# Nanobody replacements against ferrous iron transport protein A

Target, ferrous iron transport protein A from Pseudomonadota: MRSLASLKAGQTGTVSGFTREDIVTQRLMQLGVLEGATVDVVRRAPAGDPIEIRILGYMLSLRTAEAETILIDPLDPT

Starting nanobody, numbered sequentially along its chain: DVQLVESGGGLVQPGGSLRLSCAASGDTSSIVIMGWYRQAPGKQRELVATIVNEVNIYYADSVKGRFTISRDNAKNTVYLQMNSLRPEDTAVYYCNAVGVYEDVGITDYWGQGTLVTVSS

Here is the predicted structure of the unmutated complex.
């Protein structure tokens, strides 16, 4: 499994879980970052942080530390 | 604006059941996510369950297999069926809704809470 932080702009993955459970990951779950949800990485800032994702039809801006807590199953590119 | 009204809390013995309801009223057309949180005295508020649709549902590990969240799309109402209740489930339970709006972005709504007490 890879974290959301490892995806490039334009890539998509499915949330498979979290590296830990704390107030940060609970907030992400509140905003719809749930196991089974599809996440599209829309862009990354020039310094690589923040990371803009699309989920449930809306945009979230994540810091790298937050994106590292989100485990992803990347979609098959073929 | 959106208002959330919780109901169904009360006093119950260990092993008992309660069903919480949360009805959303007002401008509910943009509500995407609903969920339940709880806060025990002296503790931080924690996520219990959240629901987007019939397939995107989360439960905290401490409640899996005992609690079931469901949503009535037509009524903008979310339910939490709580079975096999334990004293550690004692808390104020809060309903939460998340609305997505093009002109303002994301807005959180919270109910005022309903108390669930499970006597040991």

All structures and changes in binding described here are computed predictions, not laboratory measurements.

## Ile33Leu/Val98Thr/Asp108Gly

Problem: What follows from reshaping a CDR1 side chain while CDR3 gains a hydroxyl and loses a charge?

Solution: The variant is computed to be unfavorable. Neither it nor the starting design docks reliably, so contacts cannot explain why. The starting design remains the current lead.

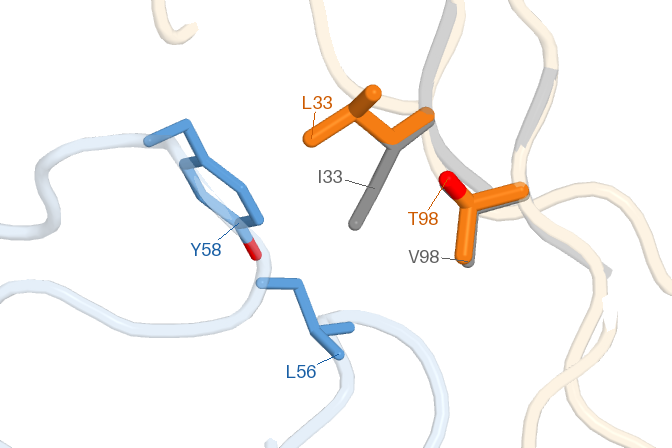
Ile33Leu/Val98Thr near target Leu56 and Tyr58, with the old binder overlaid on the new pose (old side chains gray, new orange, target residues blue). These views use one predicted model apiece and draw its polar contacts as dashes; the discussion ignores those that don't recur across predictions.

## Glu54Asn/Asn96Tyr

Problem: Does removing a CDR2 charge and adding a CDR3 aromatic ring matter?

Solution: Predicted affinity is essentially unchanged. The binding mode stays uncertain, and neither replacement is kept.

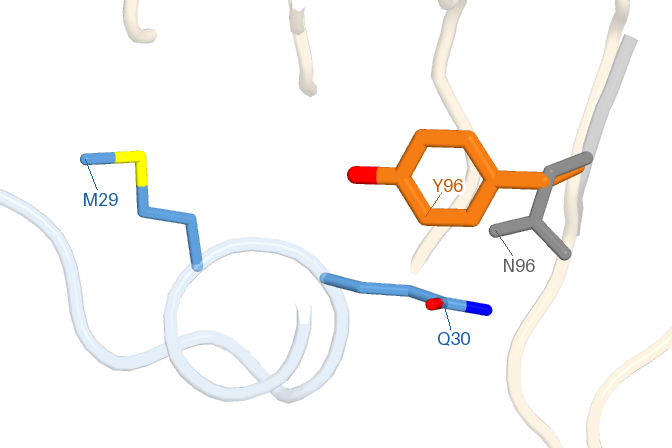
Asn96Tyr near target Met29 and Gln30.

## Ile33Leu/Thr50Asn/Val100Ala/Asp108Ser

Problem: How do smaller CDR3 side chains fare alongside leucine in CDR1 and asparagine in CDR2?

Solution: They are expected to reduce affinity, with no dependable structure to show why. The current lead stands.

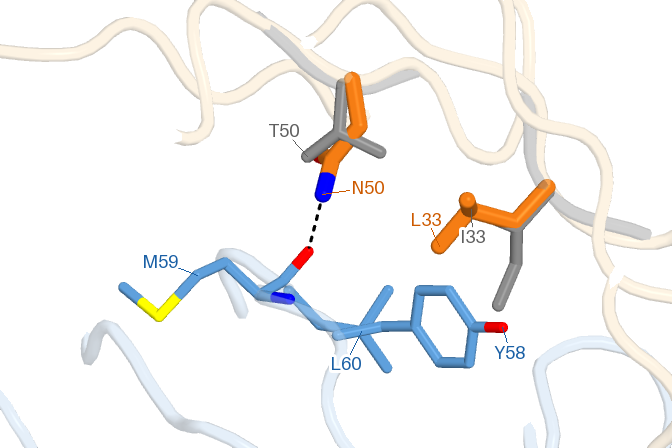
Ile33Leu/Thr50Asn near target Tyr58, Met59 and Leu60, with the old binder overlaid on the new pose.

## Ile33Ser/Ile106Leu

Problem: What if a CDR1 isoleucine becomes small and polar, and one in CDR3 changes its branching?

Solution: The pair is computed to be about neutral and is set aside. The nanobody's placement remains unresolved.

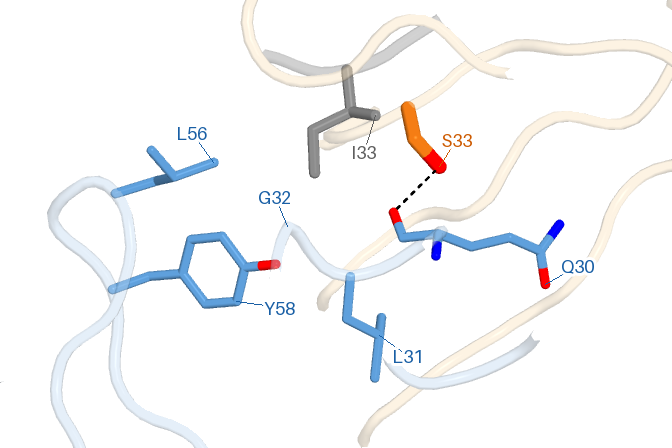
Ile33Ser near target Leu31, Leu56 and Tyr58.

## Tyr58Trp/Asn96Thr/Val98Trp

Problem: What do bulky tryptophans in CDR2 and CDR3 do, together with threonine at 96?

Solution: Affinity is expected to fall, so the current lead stays. The docking is too uncertain to suggest a cause.

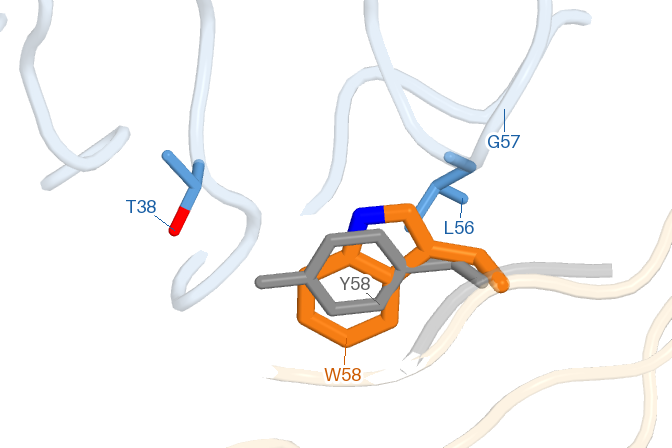
Tyr58Trp near target Thr38, Leu56 and Gly57, with the old binder overlaid on the new pose.

## Val100Ile/Ile106Phe/Asp108Thr

Problem: How does a more hydrophobic, less acidic CDR3 fare?

Solution: It is computed to be unfavorable and is dropped, again without trustworthy contacts to interpret.

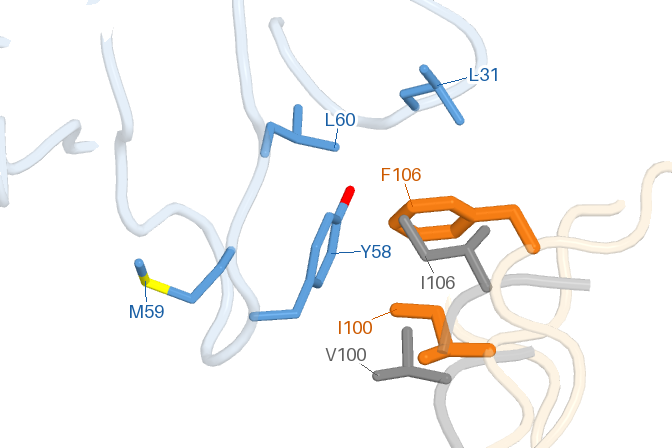
Val100Ile/Ile106Phe near target Leu31, Tyr58, Met59 and Leu60.

## Val52Asp/Tyr58Phe/Asn96Arg/Asp108Tyr

Problem: What if CDR2 gains an acid and loses a hydroxyl while CDR3 becomes more positive?

Solution: This combination is expected to reduce affinity. No reliable complex emerges, and the starting design is still the current lead.

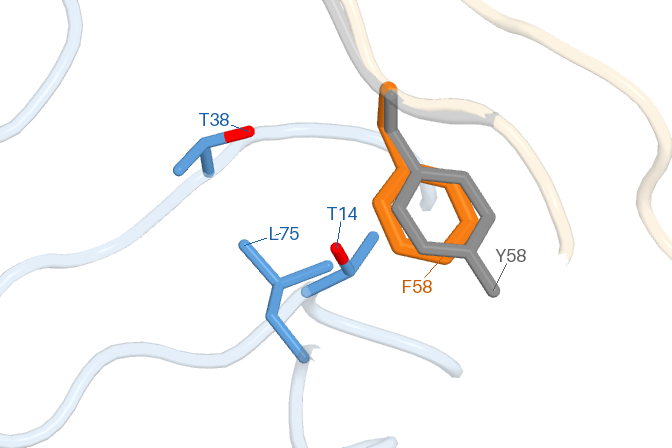
Tyr58Phe near target Thr14, Thr38 and Leu75, with the old binder overlaid on the new pose.

## Asn96Tyr/Gly99Ala/Ile106Val

Problem: Within CDR3, what comes of adding a ring at 96 and a methyl at 99 while shortening 106?

Solution: The variant is computed to be favorable and becomes the current lead. A well-defined complex now appears, with binder Tyr96 against target Gln30 and binder Val106 against target Tyr58. Binder Ala99 makes no consistent contact, though it may stiffen the loop. Tyr96 brings no gain when paired with Glu54Asn, so it may depend on its partners here.

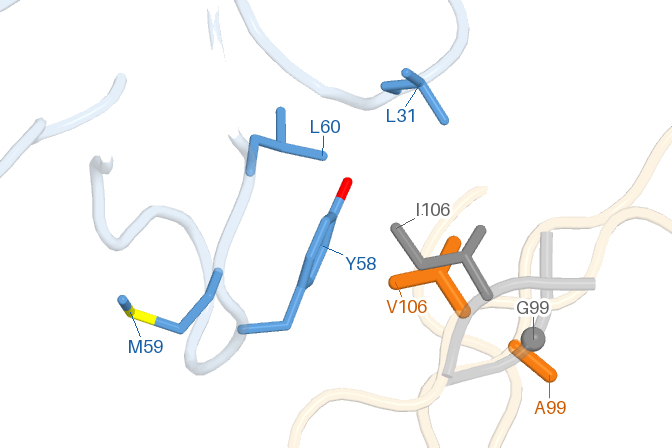
Gly99Ala/Ile106Val near target Leu31, Tyr58, Met59 and Leu60.

## Asn56Leu/Val98Ile

Problem: What does extra hydrocarbon in CDR2 and CDR3 do?

Solution: It is expected to enhance affinity, and both replacements carry forward. Binder Asn56 only grazes target residues Leu34 through Ala37, whereas leucine settles against Gly36 and Ala37. Binder position 98 goes from brushing target Gln30 to resting on target Leu31. Either replacement, or both, may help by burying more nonpolar surface.

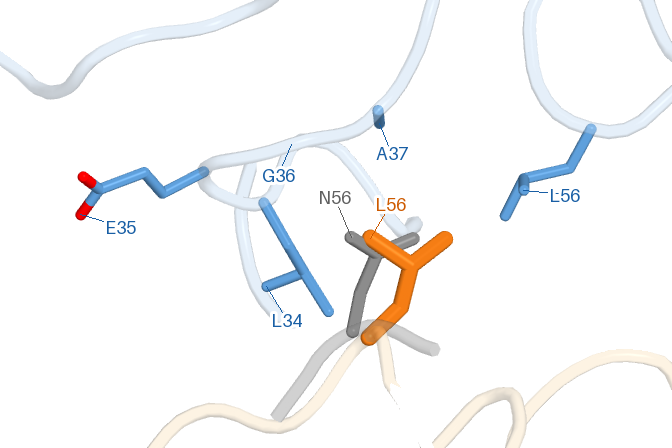
Asn56Leu near target Leu34, Glu35, Gly36 and Ala37.

## Val32Thr/Tyr96Leu

Problem: What happens when CDR1 gains a hydroxyl and CDR3 trades a ring for leucine?

Solution: The pair is computed to be strongly unfavorable and is discarded. In the current lead, binder Val32 meets target Leu56 and binder Tyr96 meets target Gln30; the variant no longer docks reliably. Polarity beside a leucine or loss of the broad ring could be responsible.

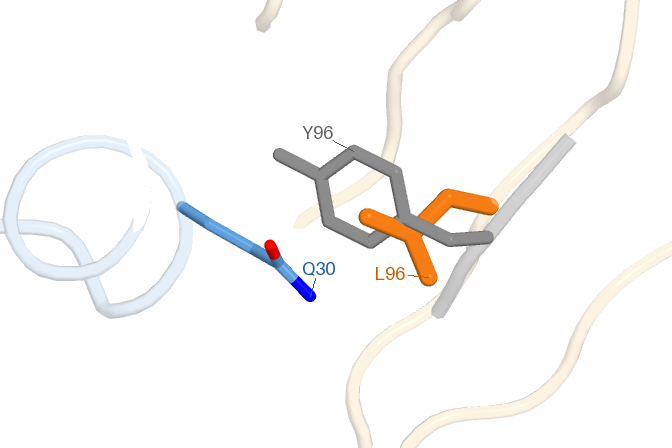
Tyr96Leu near target Gln30.

## Ile33Val/Asn53Thr/Glu54Asn

Problem: How does a shorter CDR1 side chain combine with a less acidic CDR2?

Solution: Affinity is expected to rise, making this the current lead. Binder Ile33 presses on target Leu31 and Leu56, while valine only skims them, but neighboring Val32 gains contact with target Tyr58. Trimming may let CDR1 seat differently. Binder positions 53 and 54 make no lasting contact before or after, so their share is unclear.

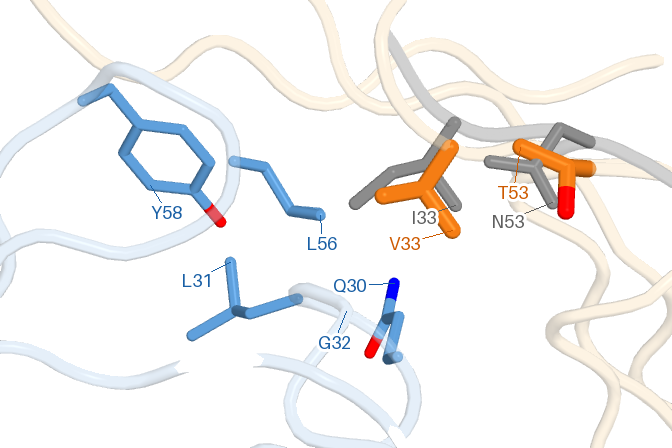
Ile33Val/Asn53Thr near target Leu31, Leu56 and Tyr58.

## Leu56Thr/Ile57Val

Problem: What results from shrinking adjacent CDR2 side chains and making one polar?

Solution: The variant is expected to reduce affinity and is not kept. Binder Leu56 covers target Leu34, Gly36 and Ala37, but threonine retains only Leu34. Binder position 57 brushes target Leu34 either way, so lost nonpolar reach at 56 is the likelier cause.

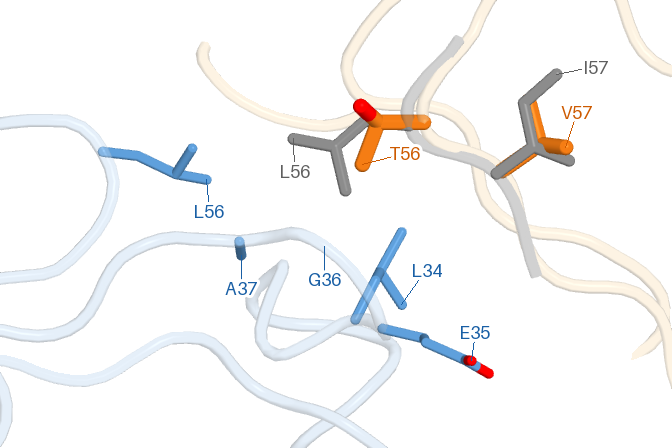
Leu56Thr/Ile57Val near target Leu34, Gly36 and Ala37.

## Val100Pro/Tyr101Ile

Problem: What is the effect of proline followed by isoleucine in CDR3?

Solution: Computed to be favorable, this variant becomes the current lead. Proline keeps valine's contact with target Tyr58, and neither residue at binder position 101 engages the target steadily. Further along, binder Val104 now lies against target Met59, Leu60 and Ser61. Proline's restricted backbone may shape the loop to suit this strand, though its effect is not isolated.

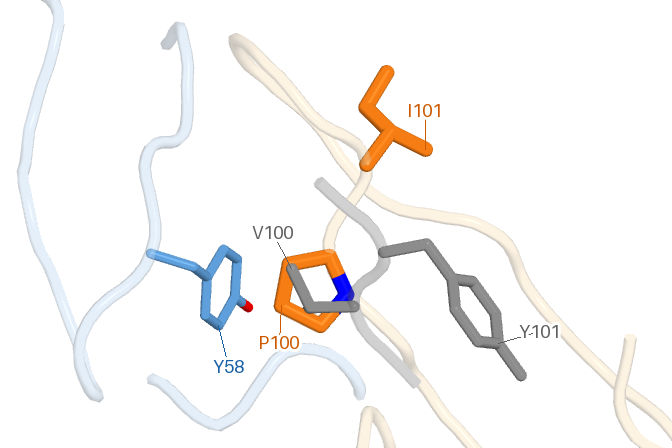
Val100Pro/Tyr101Ile near target Tyr58.

## Ile57Leu/Tyr58Trp/Val106Met

Problem: How do larger side chains in CDR2 and CDR3 fare, with leucine at 57?

Solution: They are expected to reduce affinity sharply, so the current lead holds. Binder position 57 still skims target Leu34, position 58 still meets target Met29 and Leu34, and position 106 still meets target Leu31 and Tyr58. These unchanged contacts do not explain the loss, although crowding is possible.

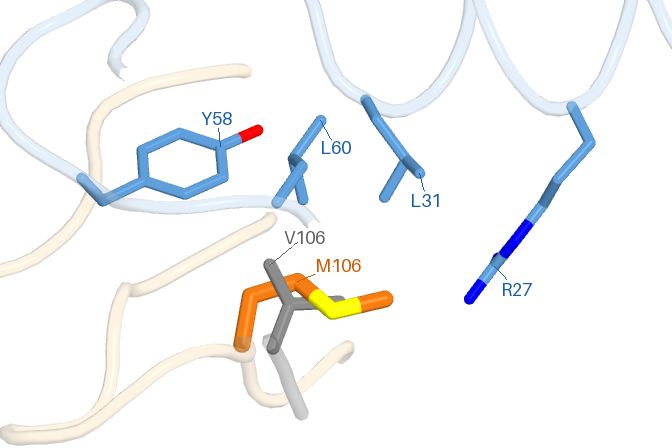
Val106Met near target Arg27, Leu31, Tyr58 and Leu60.

## Thr28Val/Val52Ala/Val55Gly/Asp103Pro

Problem: What if CDR2 is trimmed, CDR1 loses a hydroxyl and CDR3 swaps an acid for proline?

Solution: Together these are computed to be favorable, and all carry forward. Binder Ala52 keeps valine's contact with target Leu56, which binder Val32 and Asn54 now join, while binder Tyr58 loses target Leu34. Binder positions 28 and 55 still lack steady contacts, and 103 still only grazes target Met59. A slimmer CDR2 may close better around target Leu56, but no single replacement can be credited.

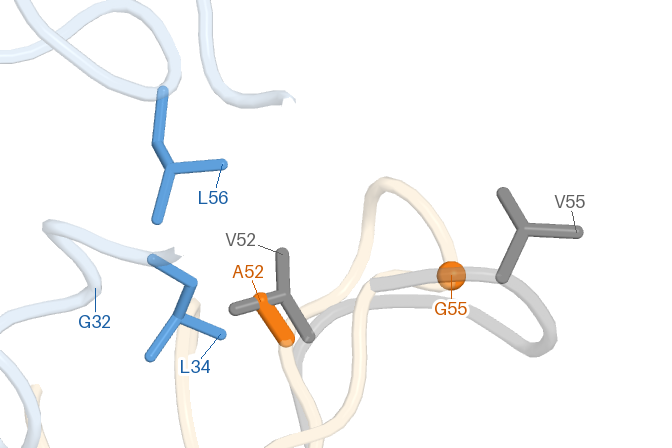
Val52Ala/Val55Gly near target Gly32, Leu34 and Leu56.

## Pro100Lys/Val104Tyr

Problem: What do a flexible, charged side chain and a large ring do in CDR3?

Solution: They are expected to reduce affinity, leaving the current lead in place. Binder Lys100 preserves proline's contact with target Tyr58. Binder Val104 spans target Met59, Leu60 and Ser61, whereas tyrosine keeps only Met59. The ring may fit this strand poorly, or the loop may loosen without proline.

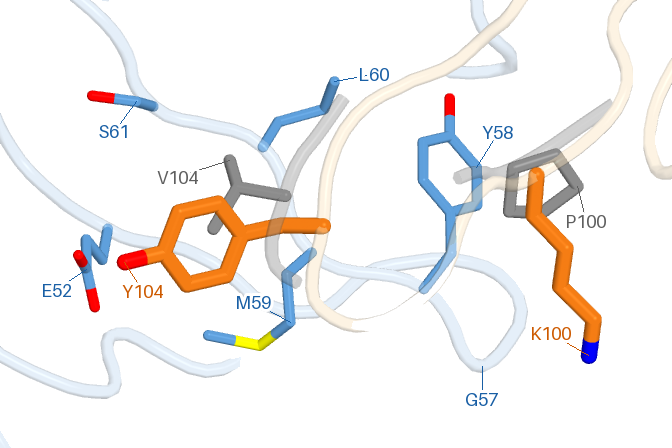
Pro100Lys/Val104Tyr near target Tyr58, Met59, Leu60 and Ser61.

## The final design

The best design overall is the lead formed by Thr28Val/Val52Ala/Val55Gly/Asp103Pro. It has a confidently modelled interface and is computed to be far more favorable than the start.

Final sequence: DVQLVESGGGLVQPGGSLRLSCAASGDVSSIVVMGWYRQAPGKQRELVATIATNGLIYYADSVKGRFTISRDNAKNTVYLQMNSLRPEDTAVYYCYAIAPIEPVGVTDYWGQGTLVTVSS

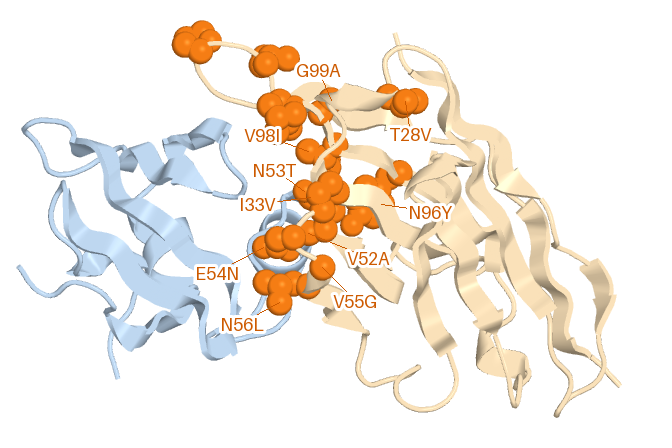
The final complex, with the target pale blue, the binder pale orange and side chains that differ from the start as orange spheres.

## What this target wants from a binder

The predictions favor compact nonpolar CDR3 side chains along the target's strand: binder Pro100 and Val106 on target Tyr58, and binder Val104 across target Met59 to Ser61. Binder Gly105 adds a backbone hydrogen bond to target Met59.

At the target's helix, they favor aromatic and aliphatic surfaces. Binder Tyr96 and Ile98 cover target Gln30, Ile98 and Val106 meet target Leu31, and binder Tyr58 meets target Met29. Polar links come from residues retained from the start: framework Tyr37 and the Leu47 backbone hydrogen-bond to target Gln30 and Gln26 respectively, and binder Asp108 forms a salt bridge with target Arg27.

Around target Leu56, modest side chains are favored, namely binder Val32, Ala52 and Asn54. The binder's own Leu56 supplies longer nonpolar reach to target Leu34, Gly36 and Ala37.

The predictions disfavor variants with added bulk at binder positions 58, 104 or 106, threonine at 32 or 56, or leucine in place of Tyr96. Each of these comes with other replacements, so their individual costs remain inferences.